# Fitting a nanobody to the RelE toxin

The chemical problem at this site on RelE, an addiction module toxin from Bacteroidales, is to cover a hydrophobic patch that lies among many acidic side chains. Burying nonpolar surface is generally favorable, but a carboxylate that loses its water needs a hydrogen bond donor or a positive charge in return.

Target sequence: MPTFVLENIEGVNGKQQFDKLIVDGDCPFDRFEEEIETCYKSELVGIYAVMNEVASLKSVPFAKFHFYDNAKGGYREFEFKSKHLRVYGIEQPGGKIVITGGTKANQKKDESYFRRLKDEYIRSKEQQEK

Starting nanobody: QLQLVESGGGLVQPGGSLRLSCEASGFPVSTNGVGWYRQAPGKQRELVAFITRGGLALYADSVKGRFTISRDNAKNTVYLQMNSLRPEDTAIYYCAKRPRIIREFYGEDNYYWGKGTPVTVSS

Structure prediction before any mutation:
Amino acid sequence: MPTFVLENIEGVNGKQQFDKLIVDGDCPFDRFEEEIETCYKSELVGIYAVMNEVASLKSVPFAKFHFYDNAKGGYREFEFKSKHLRVYGIEQPGGKIVITGGTKANQKKDESYFRRLKDEYIRSKEQQEK
Amino acid sequence: QLQLVESGGGLVQPGGSLRLSCEASGFPVSTNGVGWYRQAPGKQRELVAFITRGGLALYADSVKGRFTISRDNAKNTVYLQMNSLRPEDTAIYYCAKRPRIIREFYGEDNYYWGKGTPVTVSS
Repeated sequence: MPTFVLENIEGVNGKQQFDKLIVDGDCPFDRFEEEIETCYKSELVGIYAVMNEVASLKSVPFAKFHFYDNAKGGYREFEFKSKHLRVYGIEQPGGKIVITGGTKANQKKDESYFRRLKDEYIRSKEQQEK
Repeated sequence: QLQLVESGGGLVQPGGSLRLSCEASGFPVSTNGVGWYRQAPGKQRELVAFITRGGLALYADSVKGRFTISRDNAKNTVYLQMNSLRPEDTAIYYCAKRPRIIREFYGEDNYYWGKGTPVTVSS
């Protein structure tokens, strides 16, 4: 079972807590930010702006941010979107957790990785709560 | 121990420029987000600009196009270039590493503000 840690997302401030998931000392969202192509970095700045709006409890267009219809045990999945980028996470009591990011071109692989990490995190929390 | 030391503030005429410096110790600016904040008399401290660990620059709407945040990893320093200054930019400017909320698995938060550098813009 990996070790999971939550750390707040620098650059996102608001009423709702935004954290990023750290898995065995490595942060998939930070790696995503470091590795994306330079031509897409301005899109990620846009996603940070939408995160700040959501953290301030503002309404945003569905095309930029939405929940999936798959809540289990209070863990709704969400995604932030730009033309080429996707950022995935879950909502839980206490706020939102960003788990990983990816591209539209790799969406199937990136979503599979996201859901694997999410399931492991949820299982870890449920075992600790027993 | 984390430290942040601001410098470069001063008195400047409207339309003028200043460059603020924030020298960090105890953590690398290359892998940590650092923000510039300001507080005018009687107002709350507000975020002005933020550079993420990945090097993305984020700005408050009031300063977009006039201010530029950057970093020099070799000097462990973050800069704020302030151009086209206005009287409403008058404030004490602080750099900071945001509080880390480390839940369940890590020890203490390591959060630090600098002492601030005053900037006055007046005709």

Numbering is sequential along each chain, with no antibody scheme applied. Initially, the binder's CDR2 loop meets the target's helices, both at the acidic Asp30, Glu33 and Glu34 and at the hydrophobic Leu44, Val45 and Tyr48. CDR3 lies along the target segment from Leu6 to Val12. All structures and outcomes here are computer predictions, with nothing measured. Each trial is compared with the parent, the best design so far.

1. Glutamine in place of Ile102, in CDR3, gives a predicted gain in binding. The isoleucine only grazes target Leu6, whereas the glutamine rests against target Val5, which may account for the improvement. This design becomes the parent.

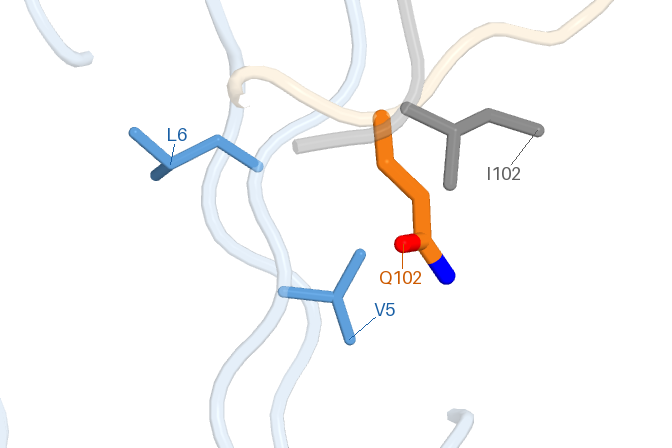
Glutamine (new side chain, orange) in place of Ile102 (old side chain, gray), with target Val5 and Leu6 (blue). The close-ups each come from a single predicted structure, whose polar contacts are dashed; the text counts only contacts that most of the models share.

2. Histidine in place of Gly54 in CDR2, with aspartate in place of Glu108 in CDR3, is predicted to impair binding. Position 108 makes no lasting contact either way. The glycine's backbone hydrogen bond to target Glu33 gives way to histidine packing against target Asp30, Glu33 and Glu34. The parent is kept.

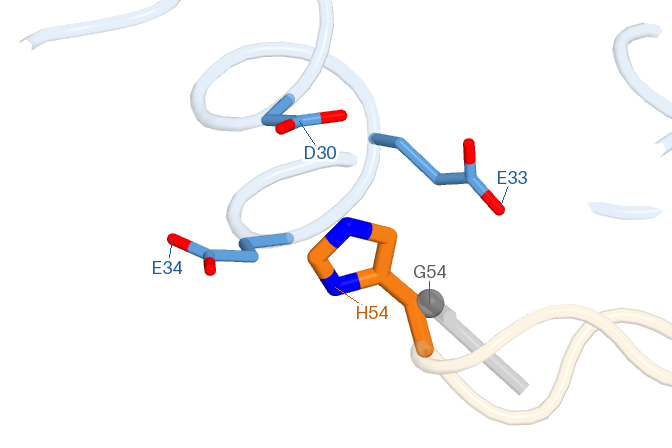
Histidine in place of Gly54, with target Asp30, Glu33 and Glu34.

3. Histidine in place of Gly54, alone, gives a predicted loss, so the previous result needs no contribution from position 108. The glycine's hydrogen bond again disappears, binder Thr52 loses contact with target Tyr48, and binder Leu56 with target Glu33. In this parent, those costs appear to outweigh the hydrogen bonds that CDR3 gains to target Asn8 and Val12.

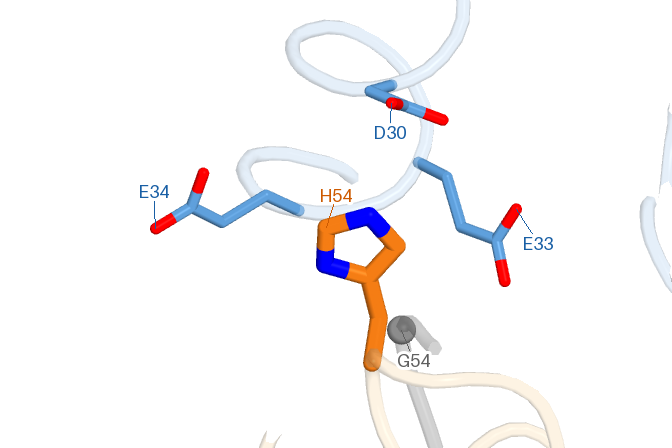
Histidine in place of Gly54 as a single mutation, beside target Asp30, Glu33 and Glu34.

4. With lysine in place of Arg53 and histidine in place of Gly54, both in CDR2, predicted binding is weaker. Like the arginine, the lysine forms a salt bridge with target Asp30 while lying near the positive charge of target Lys20. The contacts lost with histidine alone are still missing, and the pair is discarded.

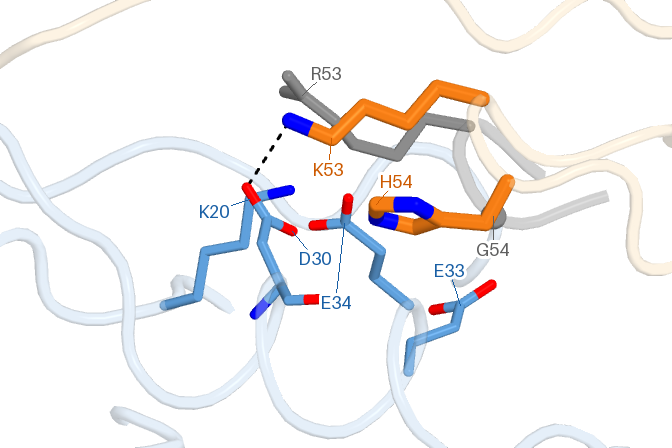
Lysine and histidine in place of Arg53 and Gly54, with target Lys20, Asp30, Glu33 and Glu34.

5. Histidine in place of Gly54, with arginine in place of Pro99 in CDR3, brings a predicted loss. The proline has no persistent target contact to give up. The mutant cannot be placed reliably on the target, so the arginine's effect goes unexplained.

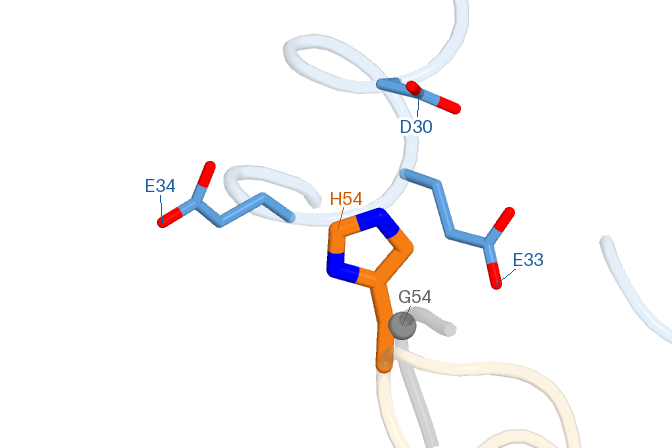
Histidine in place of Gly54, shown with target Asp30, Glu33 and Glu34.

6. Methionine in place of Phe50 in CDR2 and phenylalanine in place of Arg103 in CDR3 are predicted to impair binding. In the parent, Phe50 covers target Glu10 and Gly11, while Arg103 lies against target Leu6, pairs with its backbone and forms a salt bridge with target Asp19. The mutant's orientation is uncertain. Phenylalanine cannot supply that bridge, although either mutation could be responsible.

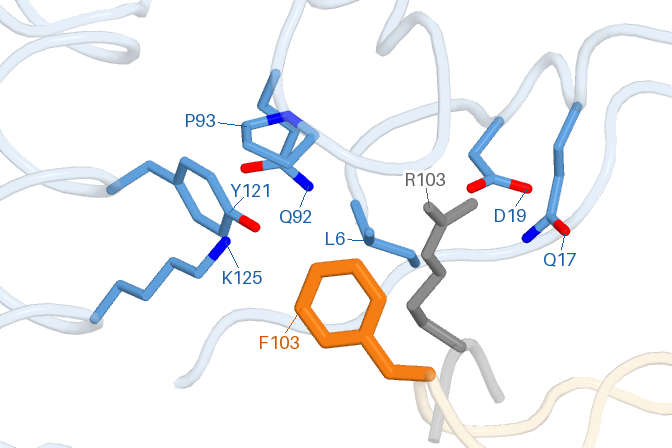
Phenylalanine in place of Arg103, with target residues including Leu6, Gln17 and Asp19.

7. Serine in place of Gly33 in CDR1, with phenylalanine in place of Tyr106 in CDR3, weakens predicted binding. The parent's glycine backbone hydrogen bonds to target Glu10, and its tyrosine just brushes target Gln17. A side chain at 33 might crowd that backbone contact, but there is no dependable structure to confirm it.

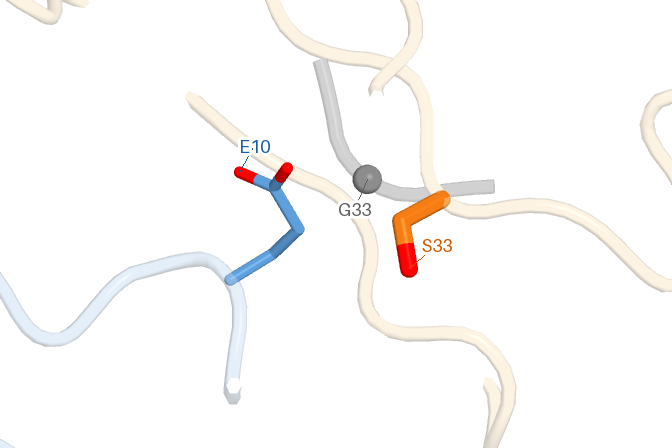
Serine in place of Gly33, with target Glu10.

8. Valine in place of Thr52 and asparagine in place of Arg53, both in CDR2, cause a large predicted loss. The threonine hydrogen bonds to target Glu33 and touches target Tyr48, and the arginine pairs with target Asp30. The new contacts are unresolved, but removing both a hydroxyl and a positive charge plausibly leaves these carboxylates without partners.

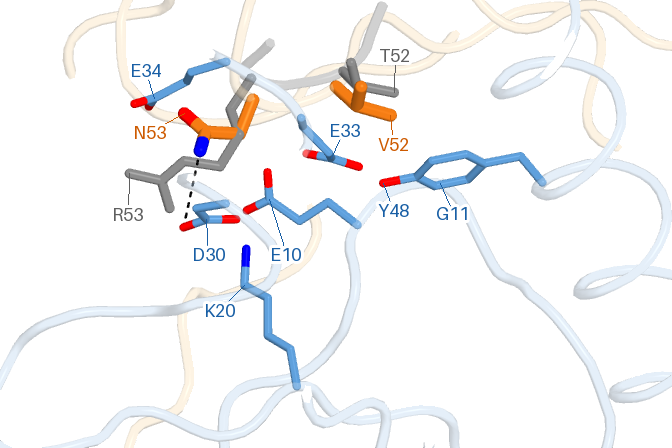
Valine and asparagine in place of Thr52 and Arg53, with target residues including Asp30, Glu33 and Tyr48.

9. Lysine in place of Arg98 and arginine in place of Tyr106, both in CDR3, leave predicted binding about unchanged. Arg98 packs against target Asn8, whereas the lysine scarcely reaches target Asn8 and Glu10. Arg106 does more than the tyrosine, contacting target Asn8, hydrogen bonding to target Gln17 and forming a salt bridge with target Asp19. The two effects may cancel, and the parent stays.

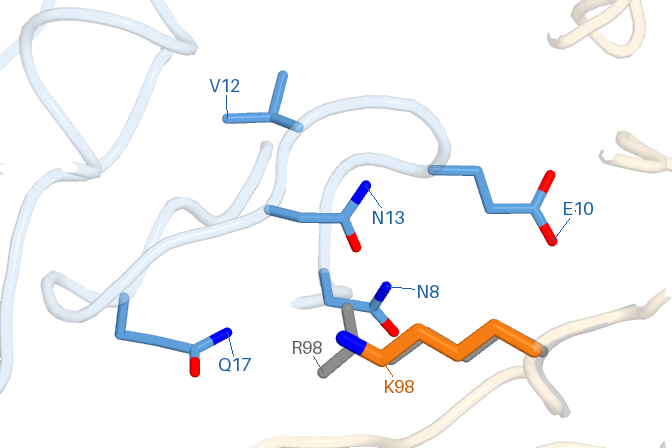
Lysine in place of Arg98, with target residues including Asn8 and Glu10.

10. With tyrosine in place of Leu56 in CDR2 and lysine in place of Arg103, predicted binding is much weaker. The leucine nestles among target Glu33, Lys41, Leu44, Val45 and Tyr48, where an aromatic ring may not fit. Lysine keeps the charge at 103 but has a shorter reach toward target Asp19. Without a trustworthy model of the mutant complex, both explanations are tentative.

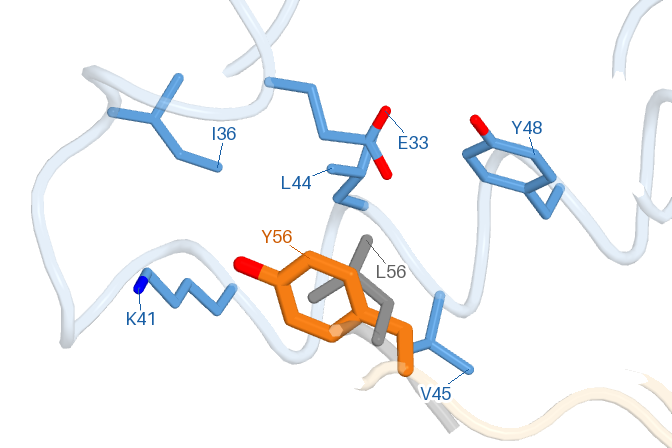
Tyrosine in place of Leu56, with target residues including Lys41, Leu44, Val45 and Tyr48.

11. Tyrosine in place of Arg100 and threonine in place of Arg103 are predicted to impair binding severely. These CDR3 arginines form salt bridges with target Glu7 and Asp19, respectively. No clear binding geometry emerges for the mutant, but the removal of two charges that complement the target is a likely cause.

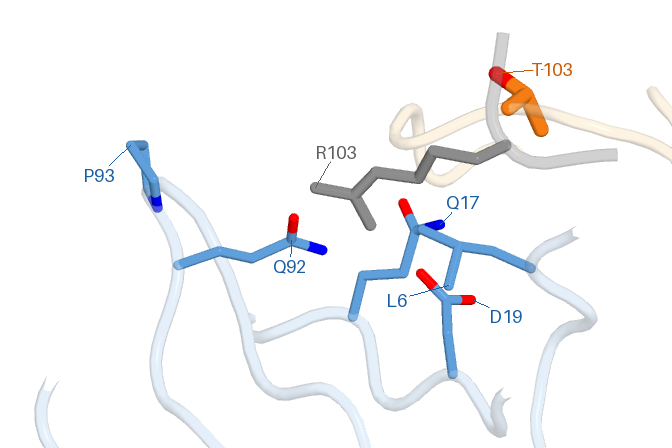
Threonine in place of Arg103, with target residues including Leu6, Gln17 and Asp19.

12. Phenylalanine in place of Leu58 in CDR2, with serine in place of Arg98, gives a predicted loss. The leucine sits against target Gly11, Val45 and Tyr48, and the arginine against target Asn8. The ring may be too bulky or the serine too short, though the mutant's placement is too uncertain to tell.

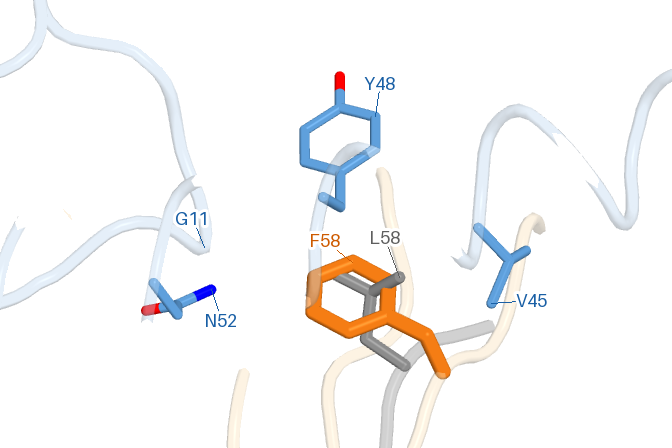
Phenylalanine in place of Leu58, with target Gly11, Val45, Tyr48 and Asn52.

13. Tyrosine in place of Arg53 and isoleucine in place of Tyr106 make predicted binding far weaker. The new contacts cannot be assigned. Because Tyr106 has little contact to lose, suspicion falls on the salt bridge from position 53 to target Asp30, as in trial 8, although neither trial isolates it.

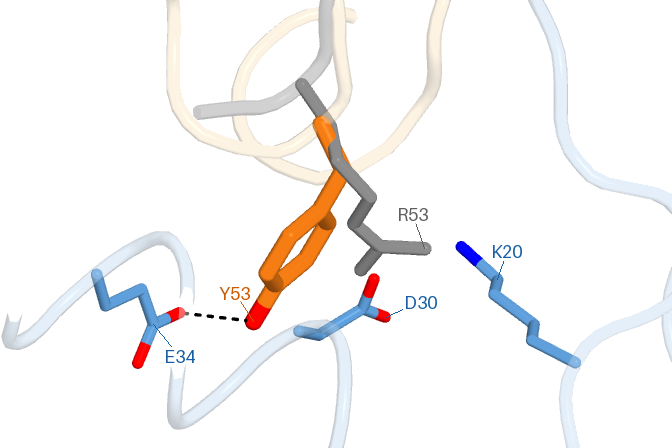
Tyrosine in place of Arg53, with target Lys20, Asp30 and Glu34.

14. Histidine in place of Gly54, with glutamine in place of Pro99, is predicted to improve binding. The histidine trades the glycine's hydrogen bond for packing against target Glu33 and Glu34, and binder Thr52, Leu56 and Leu58 each lose a contact. However, the binder shifts, so that its Arg53 gains a salt bridge and its Gln102 a hydrogen bond, both to target Glu7. Comparison with trial 3 shows that Gln99 makes the difference. It has no stable target contact itself, so it may act by freeing the loop from proline's constraint. Both mutations pass into the new parent.

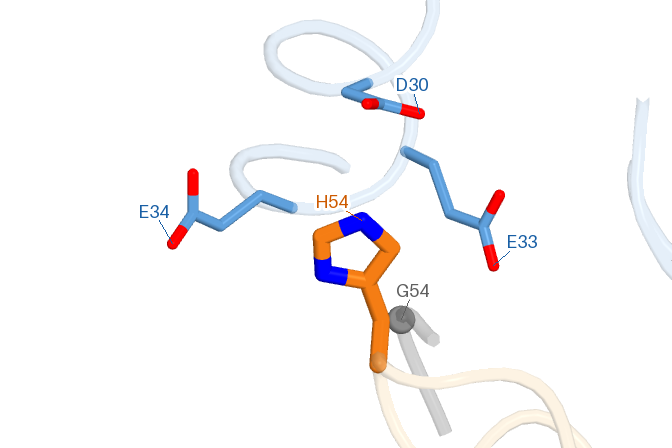
Histidine in place of Gly54, alongside target Asp30, Glu33 and Glu34.

15. Proline in place of Ile101, in CDR3, produces a large predicted loss. The isoleucine lightly touches target Leu6 and Glu7, and the proline only Leu6. Binder Gly107 loses a backbone hydrogen bond to target Asp19, while binder Leu58 and Tyr106 gain packing. These modest changes do not explain the size of the loss. The parent is retained.

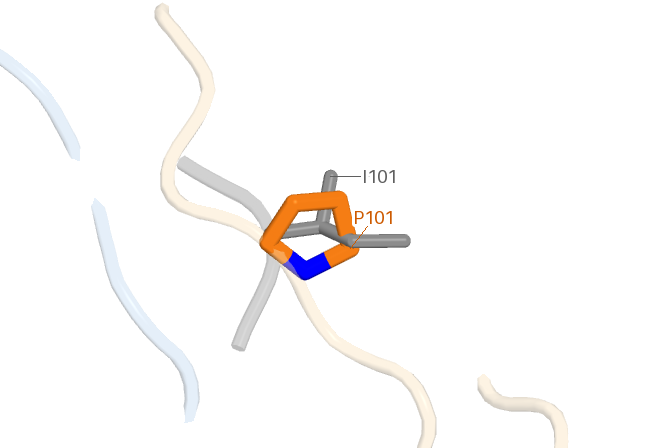
Proline in place of Ile101, with no target residue near enough to be drawn.

16. Lysine in place of Arg53, with proline in place of Ile101, produces a large predicted gain. The lysine keeps the salt bridge to target Asp30 but gives up the one to target Glu7. The binder shifts, and its Pro101 now lies against Glu7 and accepts a backbone hydrogen bond from target Asn8. Binder Arg98 gains a salt bridge to target Glu10, although binder Gly33 and Gln102 lose contacts. Since the proline alone is unfavorable, the lysine may help by releasing Glu7 and letting CDR3 settle differently. Both mutations are kept.

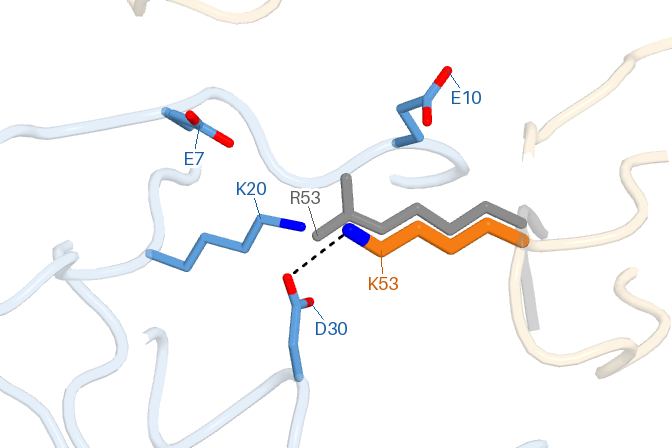
Lysine in place of Arg53, with target Glu7, Glu10, Lys20 and Asp30.

The best design is that of trial 16, which carries Lys53, His54, Gln99, Pro101 and Gln102 and is predicted to bind far more strongly than the starting nanobody.

Final sequence: QLQLVESGGGLVQPGGSLRLSCEASGFPVSTNGVGWYRQAPGKQRELVAFITKHGLALYADSVKGRFTISRDNAKNTVYLQMNSLRPEDTAIYYCAKRQRPQREFYGEDNYYWGKGTPVTVSS

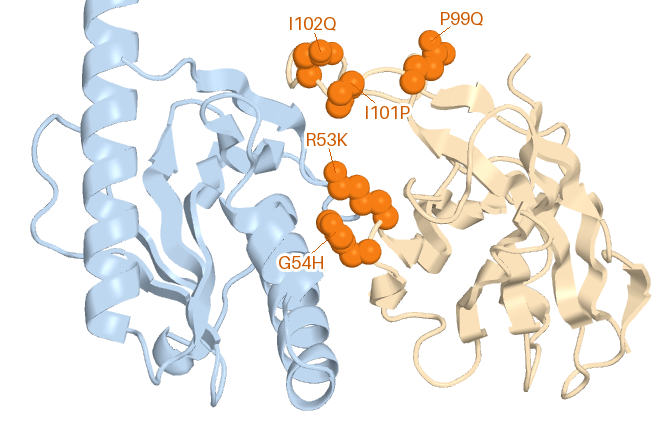
The final complex, with the target pale blue, the binder pale orange and the mutated side chains as orange spheres.

Against this target, the predictions favor a CDR2 with Leu56 and Leu58 on the hydrophobic helical patch and Phe50 over target Glu10 and Gly11. They also favor a hydroxyl at binder position 52 for target Glu33 and a positive charge at 53 for target Asp30. In CDR3, Arg98 and Arg103 pair with target Glu10 and Asp19, while the backbones at binder positions 101 and 103 hydrogen bond to the target strand at Asn8 and Leu6.

The changes to avoid, on the evidence of paired mutations, are neutral residues at binder positions 53, 100 and 103 and aromatic rings at 56 and 58. Other preferences depend on context. His54 and Pro101 each give a predicted loss when introduced alone, yet His54 with Gln99, and then Pro101 with Lys53, give predicted gains, so they are best carried together.